The target was an XRE family transcriptional regulator from Alphaproteobacteria, possibly a single domain of the full protein. The site centered on the end of one helix, a short loop and the start of the next helix, and the binder was a nanobody (VHH).

Target sequence: MGLAVIFGRNVRKRRVSKGITLEALAHDVGLSYSYVGELERGRRNPTLKVIEQIARALEVDALALLQAEVSQSQ

Starting nanobody sequence: QLQLVESGGGLVQAGGSMRLSCAASGFSTNTPMGWHRQAPGKQRELVAKIFGGWTRYDDSVKGRFTISRDNTKNTVYLQMNSLKVEDTAVYYCAAYLDGDIMQIPYWGQGTQVTVSS

Folding the sequences together gives this model.
């Protein structure tokens, strides 16, 4: 599984768990709605800066968003 | 025809309150909006953002400033309470349009807020 897919899936999971809409996340980080949507689907290749901005908005370590899926109890 | 018109600025004593308004002509009520400010010799900085029910504030204004909007008037407000001299700046309304990757701000002309001690 490619890193873009891993990141996109982790972003979606964290965002949904926090109850944040896709549009609110996009606005928070200053990205277009369609770009963040494609990013969550693993169809975009974000810069390191974008990764850090999203991690900050989601209140999670950026490196955690880049890790392959582990067993979930949540 | 896109236009953002800020109003409500002026002179206020420290500890006082003021409400800024931004009339957004030609923008959808779904357009994300925000307020920024620029003190002389400093970079323009984010104050608050709003989209739907979601808001975000710069740490320097949390608990003192409130952003809100009235979709029937297509107007965004910034209620500023407990004002400090450090809040002195030109305040700019922004509408955020989607580019390919980034949101792109469309700026109003600004309104001066001066907080005297």
């Amino acid at each position: 599984m490619g890193l873009a897919v891993i990141f996109g899936r982790n972003v979606r999971k964290r965002r949904v768990s926090k109850g944040i809409t896709l549009e609110a996340l996009a606005h928070d980080v200053g990205l277009s709605y369609s770009y963040v949507g494609e990013l969550e689907r693993g169809r975009r290749n974000p810069t390191l800066k974008v990764i850090e901005q999203i991690a900050r908005a989601l209140e999670v370590d950026a490196l955690a968003l880049l890790q392959a899926e582990v067993s979930q109890s949540q | 025809q896109l236009q953002l018109v800020e109003s409500g600025g002026g002179l206020v004593q420290a500890g006082g309150s003021m409400r800024l308004s931004c009339a957004a002509s030609g923008f959808s009520t779904n357009t994300p909006m925000g307020w920024h400010r620029q003190a002389p010799g400093k970079q323009r900085e984010l104050v608050a953002k709003i989209f739907g029910g979601w808001t975000r504030y710069d740490d320097s204004v949390k608990g003192r400033f409130t952003i809100s909007r009235d979709n029937t008037k297509n107007t965004v407000y910034l209620q500023m309470n407990s004002l400090k001299v450090e809040d002195t700046a030109v305040y700019y309304c922004a509408a955020y349009l989607d580019g390919d990757i980034m949101q792109i701000p469309y700026w109003g002309q600004g309104t001066q807020v001066t907080v005297s001690s």

Numbering runs sequentially along each chain and follows no antibody scheme. All structures were computed rather than measured, so every effect on binding is a prediction.

On the target, the first of these helices presented Glu23, Ala24, His27 and Asp28, the loop supplied Gly30, Leu31 and Ser32, and the next helix added Tyr33 and Tyr35. Arg44 reached in from another loop. The nanobody's CDR1 and CDR2 faced the first helix, while CDR3 ran from target His27 along the short loop toward Tyr35 and Arg44.

Trial 1 made the CDR3 substitution Asp100Glu. The aspartate had formed a salt bridge with target Arg44 and a backbone hydrogen bond to target Ser32. Predicted binding was essentially unchanged, and the starting design stayed. Glutamate kept the hydrogen bond but lost the salt bridge, which suggests that this charge pair contributed little.

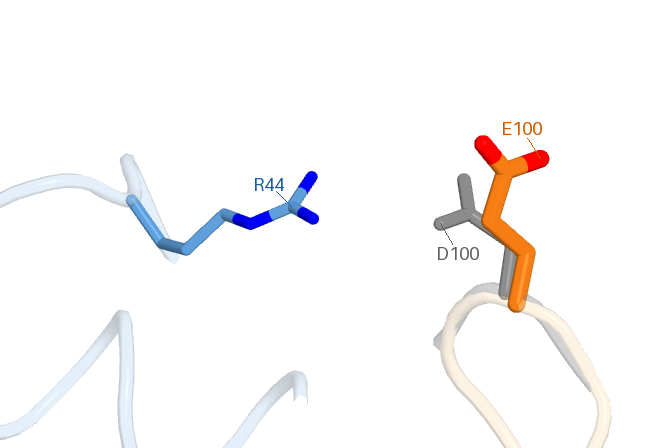
Asp100Glu is shown near target Arg44, with the old side chain in gray, the new one in orange and the target residue in blue. Each close-up shows one of several predicted models, with close polar atoms joined by dashes; the description keeps to bonds found in a majority of the models.

Trial 2 combined Gly99Leu/Asp100Glu. Gly99 had only grazed target Ser32, beside the aspartate's contacts with Ser32 and Arg44. The modelled interface deteriorated, and the pair was dropped. Leucine gained no real contact, although Glu100 made both the hydrogen bond and the salt bridge this time. Since Asp100Glu alone had been neutral, the likelier cause was the loss of glycine, whose backbone freedom may suit this part of CDR3.

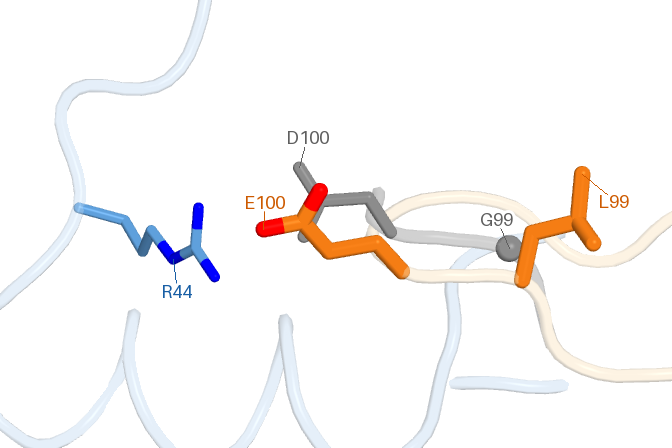
Gly99Leu/Asp100Glu is shown with target Arg44.

Trial 3 moved to CDR2 with Ile50Leu/Phe51His. Ile50 had made only marginal contact with target His27, and Phe51 had rested against target Glu23. The pair was predicted to improve binding, and this became the best design so far. Leu50 formed a backbone hydrogen bond to His27, His51 stayed against Glu23, and the binder's Gln103 gained packing against His27. CDR2 may have settled more closely around the target histidine, though neither substitution could be credited alone.

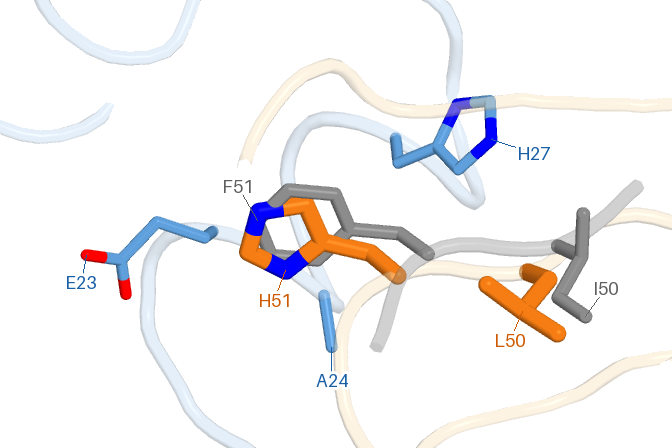
Ile50Leu/Phe51His is shown with target Glu23, Ala24 and His27.

In trial 4, Arg56Tyr replaced the CDR2 arginine that formed a salt bridge with target Asp28. The modelled interface deteriorated sharply relative to the trial 3 design, and arginine was retained. The variant could not be placed reliably on the target, so its contacts were unknown. Tyrosine carries no positive charge, and leaving Asp28 without its partner is a plausible explanation.

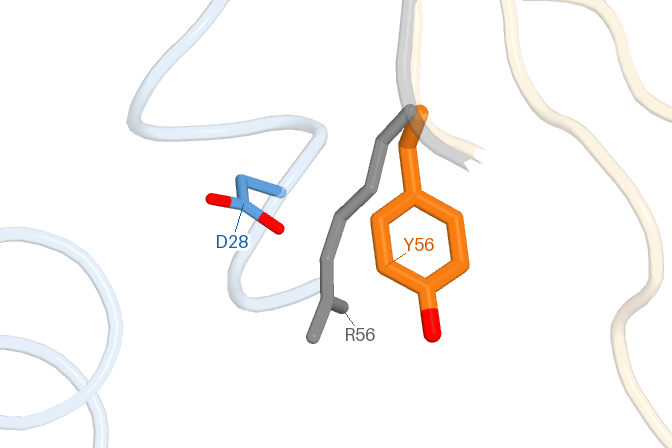
Arg56Tyr is laid onto the earlier design's pose, beside target Asp28.

Trial 5 tested Trp54Phe, also in CDR2, where tryptophan had lain across target Ala24, His27 and Asp28. This was predicted to impair binding severely and was not kept. Phenylalanine still touched Ala24 and Asp28 but no longer reached His27. The binder's Met33 also lost its backbone hydrogen bond to His27, while His51 gained contact with it. The larger indole ring probably covered this face of the helix in a way that a phenyl ring could not.

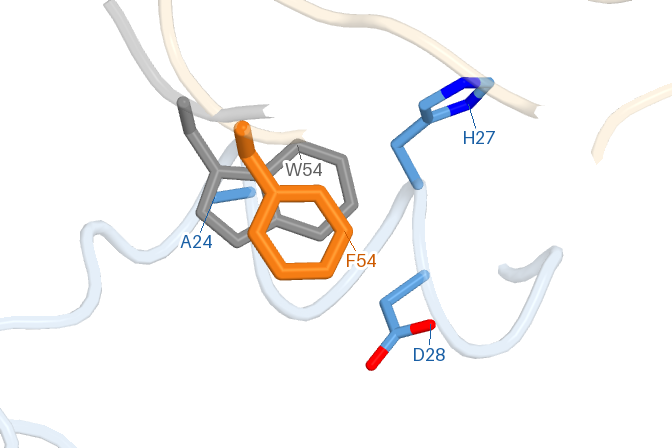
Trp54Phe is shown with target Ala24, His27 and Asp28.

Trial 6 introduced Pro32Asn in CDR1, where proline had sat against target His27. The modelled interface was about as good as before, so the best design so far kept its proline. Asparagine made the same contact, suggesting that the proline ring itself was dispensable when another compact residue took its place.

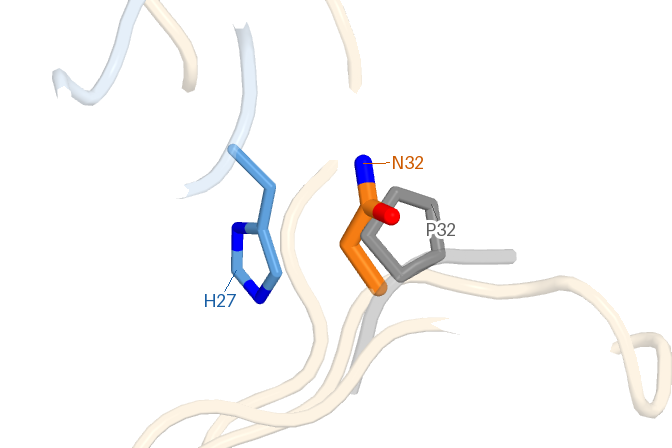
Pro32Asn is shown beside target His27.

Trial 7 paired His51Lys/Ile101Val. His51 had touched target Glu23, while Ile101 in CDR3 had leaned on target Tyr35 and shared a backbone-to-backbone hydrogen bond with Ser32. Together the substitutions were predicted to impair binding, and neither was carried forward. Valine preserved both contacts, and lysine touched Glu23 and His27 without forming a salt bridge. The contacts did not explain the decline, and the two effects could not be separated.

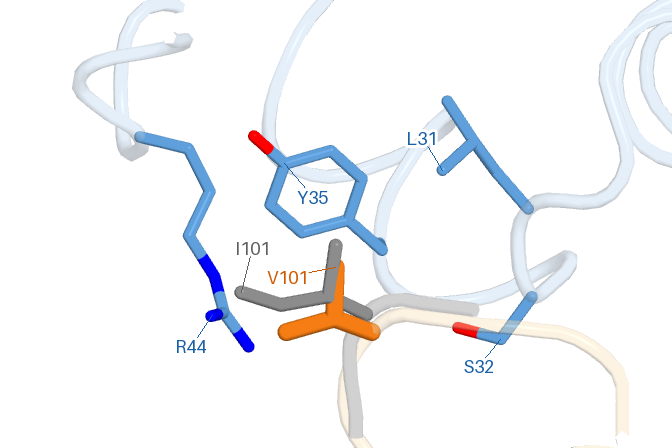
Ile101Val is shown with target Leu31, Ser32, Tyr35 and Arg44.

In trial 8, Met102Ser changed a CDR3 residue that had packed against target Leu31. A large deterioration of the modelled interface followed, and methionine stayed. No dependable binding pose emerged. Serine is short and polar, so it probably could not give the target leucine the nonpolar cover that methionine had offered.

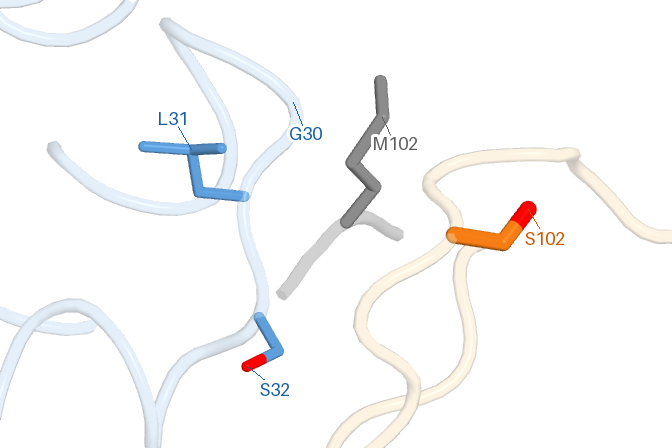
Met102Ser is laid onto the earlier design's pose, with target Gly30, Leu31 and Ser32.

Trial 9 made Pro32Leu, again replacing the CDR1 proline that touched target His27. The substitution was predicted to impair binding greatly and was discarded. The nanobody's placement became uncertain. Given that asparagine had been tolerated, the trouble more likely lay in fitting leucine's bulkier, nonpolar side chain than in losing proline.

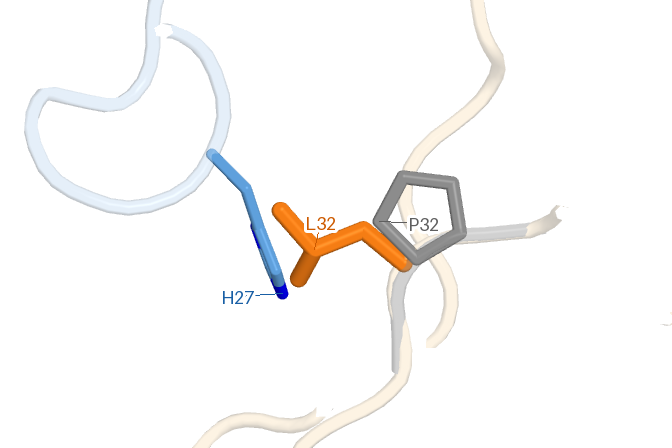
Pro32Leu is overlaid on the earlier design's pose, beside target His27.

Trial 10 tested His51Leu at the CDR2 position resting on target Glu23. The modelled interface improved, and Leu51 joined Leu50 in the best design so far. Leucine packed against both Glu23 and His27 of the target. Its nonpolar side chain may have fitted well between the glutamate's methylene groups and the histidine ring. Lysine had reached the same residues in the unsuccessful pair of trial 7, so reaching them did not by itself guarantee a gain.

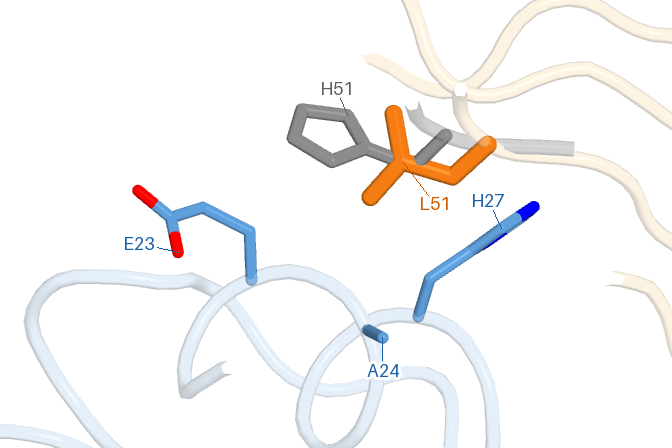
His51Leu is shown with target Glu23, Ala24 and His27.

Trial 11 combined Met33Gln/Tyr96Gln. Both original residues had engaged target His27, Met33 of CDR1 through a backbone hydrogen bond and Tyr96 of CDR3 through packing. Compared with the trial 10 design, the modelled interface deteriorated badly, and the pair was set aside. There was no trustworthy pose to inspect. Removing the aromatic ring may have opened the pocket around His27, or replacing methionine may have disturbed CDR1, but neither change was tested alone.

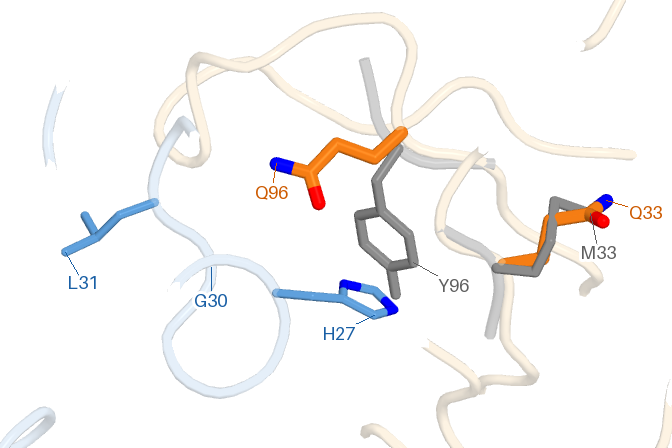
Met33Gln/Tyr96Gln is laid onto the earlier design's pose, with target His27, Gly30 and Leu31.

Trial 12 made Lys49Asn/Asp100Gln. Lys49 in CDR2 had hydrogen-bonded to the backbone of target His27 and Asp28 and lain against His27, while Asp100 had engaged target Ser32 and Arg44. The pair was predicted to impair binding severely and was rejected. The complex was too uncertain for contacts to be assigned. Lysine suits the exposed carbonyls at the end of a helix, which the shorter, neutral asparagine would struggle to reach. That may explain the result, although Gln100 could also have contributed.

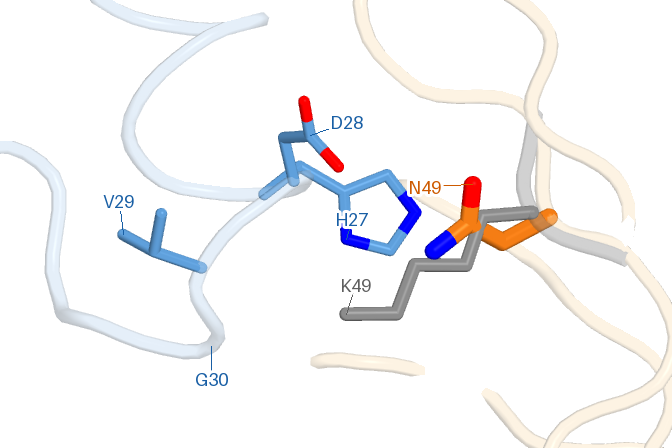
Lys49Asn is overlaid on the earlier design's pose, with target His27, Asp28, Val29 and Gly30.

In trial 13, Trp54Thr/Asp100Gly replaced the tryptophan covering target Ala24, His27 and Asp28, along with the aspartate facing target Ser32 and Arg44. The modelled interface deteriorated greatly, leaving the best design so far unchanged. This variant had no reliable placement either. Threonine offers even less surface than the phenylalanine of trial 5, so losing the indole could account for the outcome, though glycine may also have loosened CDR3.

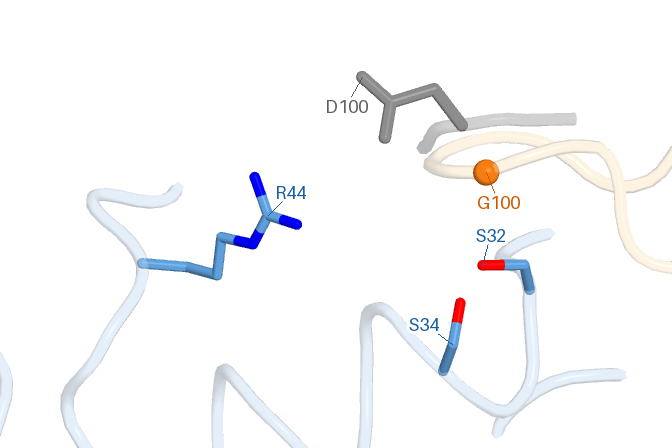
Asp100Gly is shown with target Ser32, Ser34 and Arg44.

Trial 14 tested Leu51Ile, exchanging the leucine that touched target Glu23 and His27 for its isomer. This was predicted to impair binding strongly, and leucine remained. The model gave no dependable pose to show why. Isoleucine branches at the beta carbon, next to the backbone, unlike the other residues tried here, and that shape may have crowded CDR2 or misdirected the side chain.

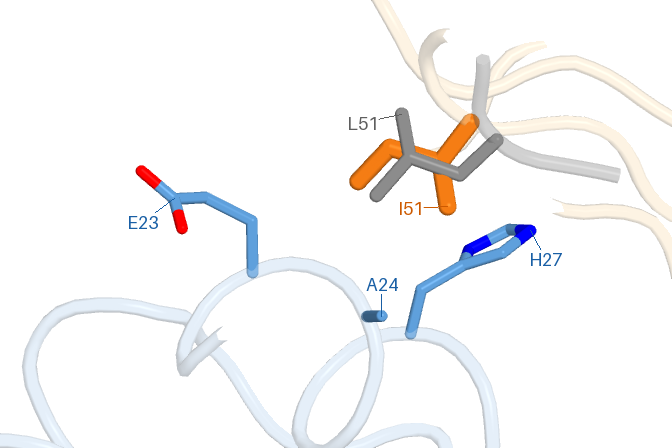
Leu51Ile is shown with target Glu23, Ala24 and His27.

Trial 15 introduced Met102Tyr. In the best design so far, this methionine only brushed target Gly30, Leu31 and Ser32. The modelled interface improved, and tyrosine was carried forward. Tyr102 packed against Leu31, probably because a broad, rigid ring covered the leucine more steadily than a flexible methionine did. The poor result with serine was consistent with a need for nonpolar surface here.

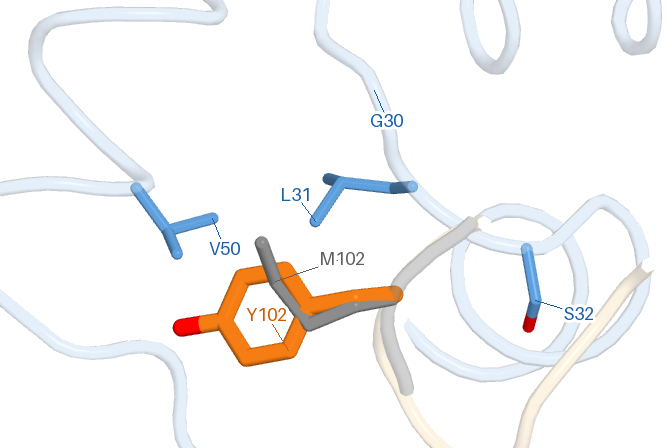
Met102Tyr is shown with target Gly30, Leu31, Ser32 and Val50.

Trial 16 combined Ile101Trp/Gln103Lys. Ile101 had paired with the backbone of target Ser32 and touched Tyr35. Gln103 had hydrogen-bonded to target His27, paired with the backbone of Gly30, and rested on Gly30 and Leu31. The substitutions were predicted to impair binding severely and were not adopted. Neither new residue held a consistent contact with the target, and the binder's Asp100 lost its salt bridge to Arg44. Added bulk, added charge or both may have pushed CDR3 out of its backbone pairing.

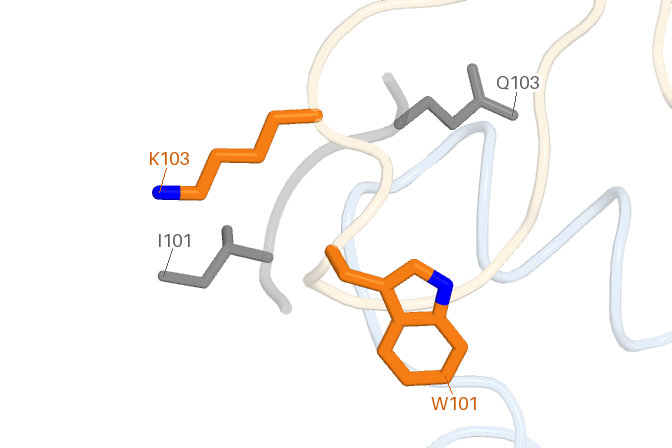
Ile101Trp/Gln103Lys is shown with the old binder laid onto the new pose and no target residue close enough to be drawn.

The best design overall came from trial 15 and differed from the start by Ile50Leu/Phe51Leu/Met102Tyr. Its predicted binding was far better than that of the starting design, and its interface was modelled with confidence.

Final nanobody sequence: QLQLVESGGGLVQAGGSMRLSCAASGFSTNTPMGWHRQAPGKQRELVAKLLGGWTRYDDSVKGRFTISRDNTKNTVYLQMNSLKVEDTAVYYCAAYLDGDIYQIPYWGQGTQVTVSS

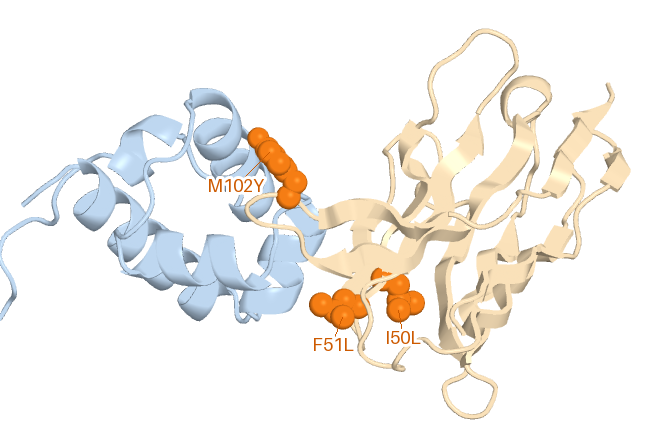
The whole final complex is shown with the target in pale blue, the binder in pale orange and the side chains that differ from the start as orange spheres.

The predictions favored a binder that surrounded target His27 using all three CDRs. In the best design, binder Pro32, Leu51, Trp54 and Tyr96 packed around it, while Gln103 and the backbones of Met33 and Leu50 supplied hydrogen bonds. The clearest preferences along this helix, each supported by a single substitution, were the large ring of Trp54, leucine at position 51, and positively charged Arg56 opposite target Asp28. Binder position 32 accepted a compact proline or asparagine. Met33, Lys49, Leu50 and Tyr96 also appeared worth keeping, though they were tested only in pairs.

Along the target's loop, the predictions favored a CDR3 that preserved the backbone pairing of Ile101 and Gln103 and placed a large side chain, best of those tried a tyrosine, at position 102 against target Leu31. Binder position 100 accepted either acidic residue, even without the salt bridge to target Arg44. The binder changes to avoid were a smaller side chain at 54, tyrosine at 56, serine at 102, leucine at 32 and probably at 99, isoleucine at 51, and tryptophan at 101 together with lysine at 103.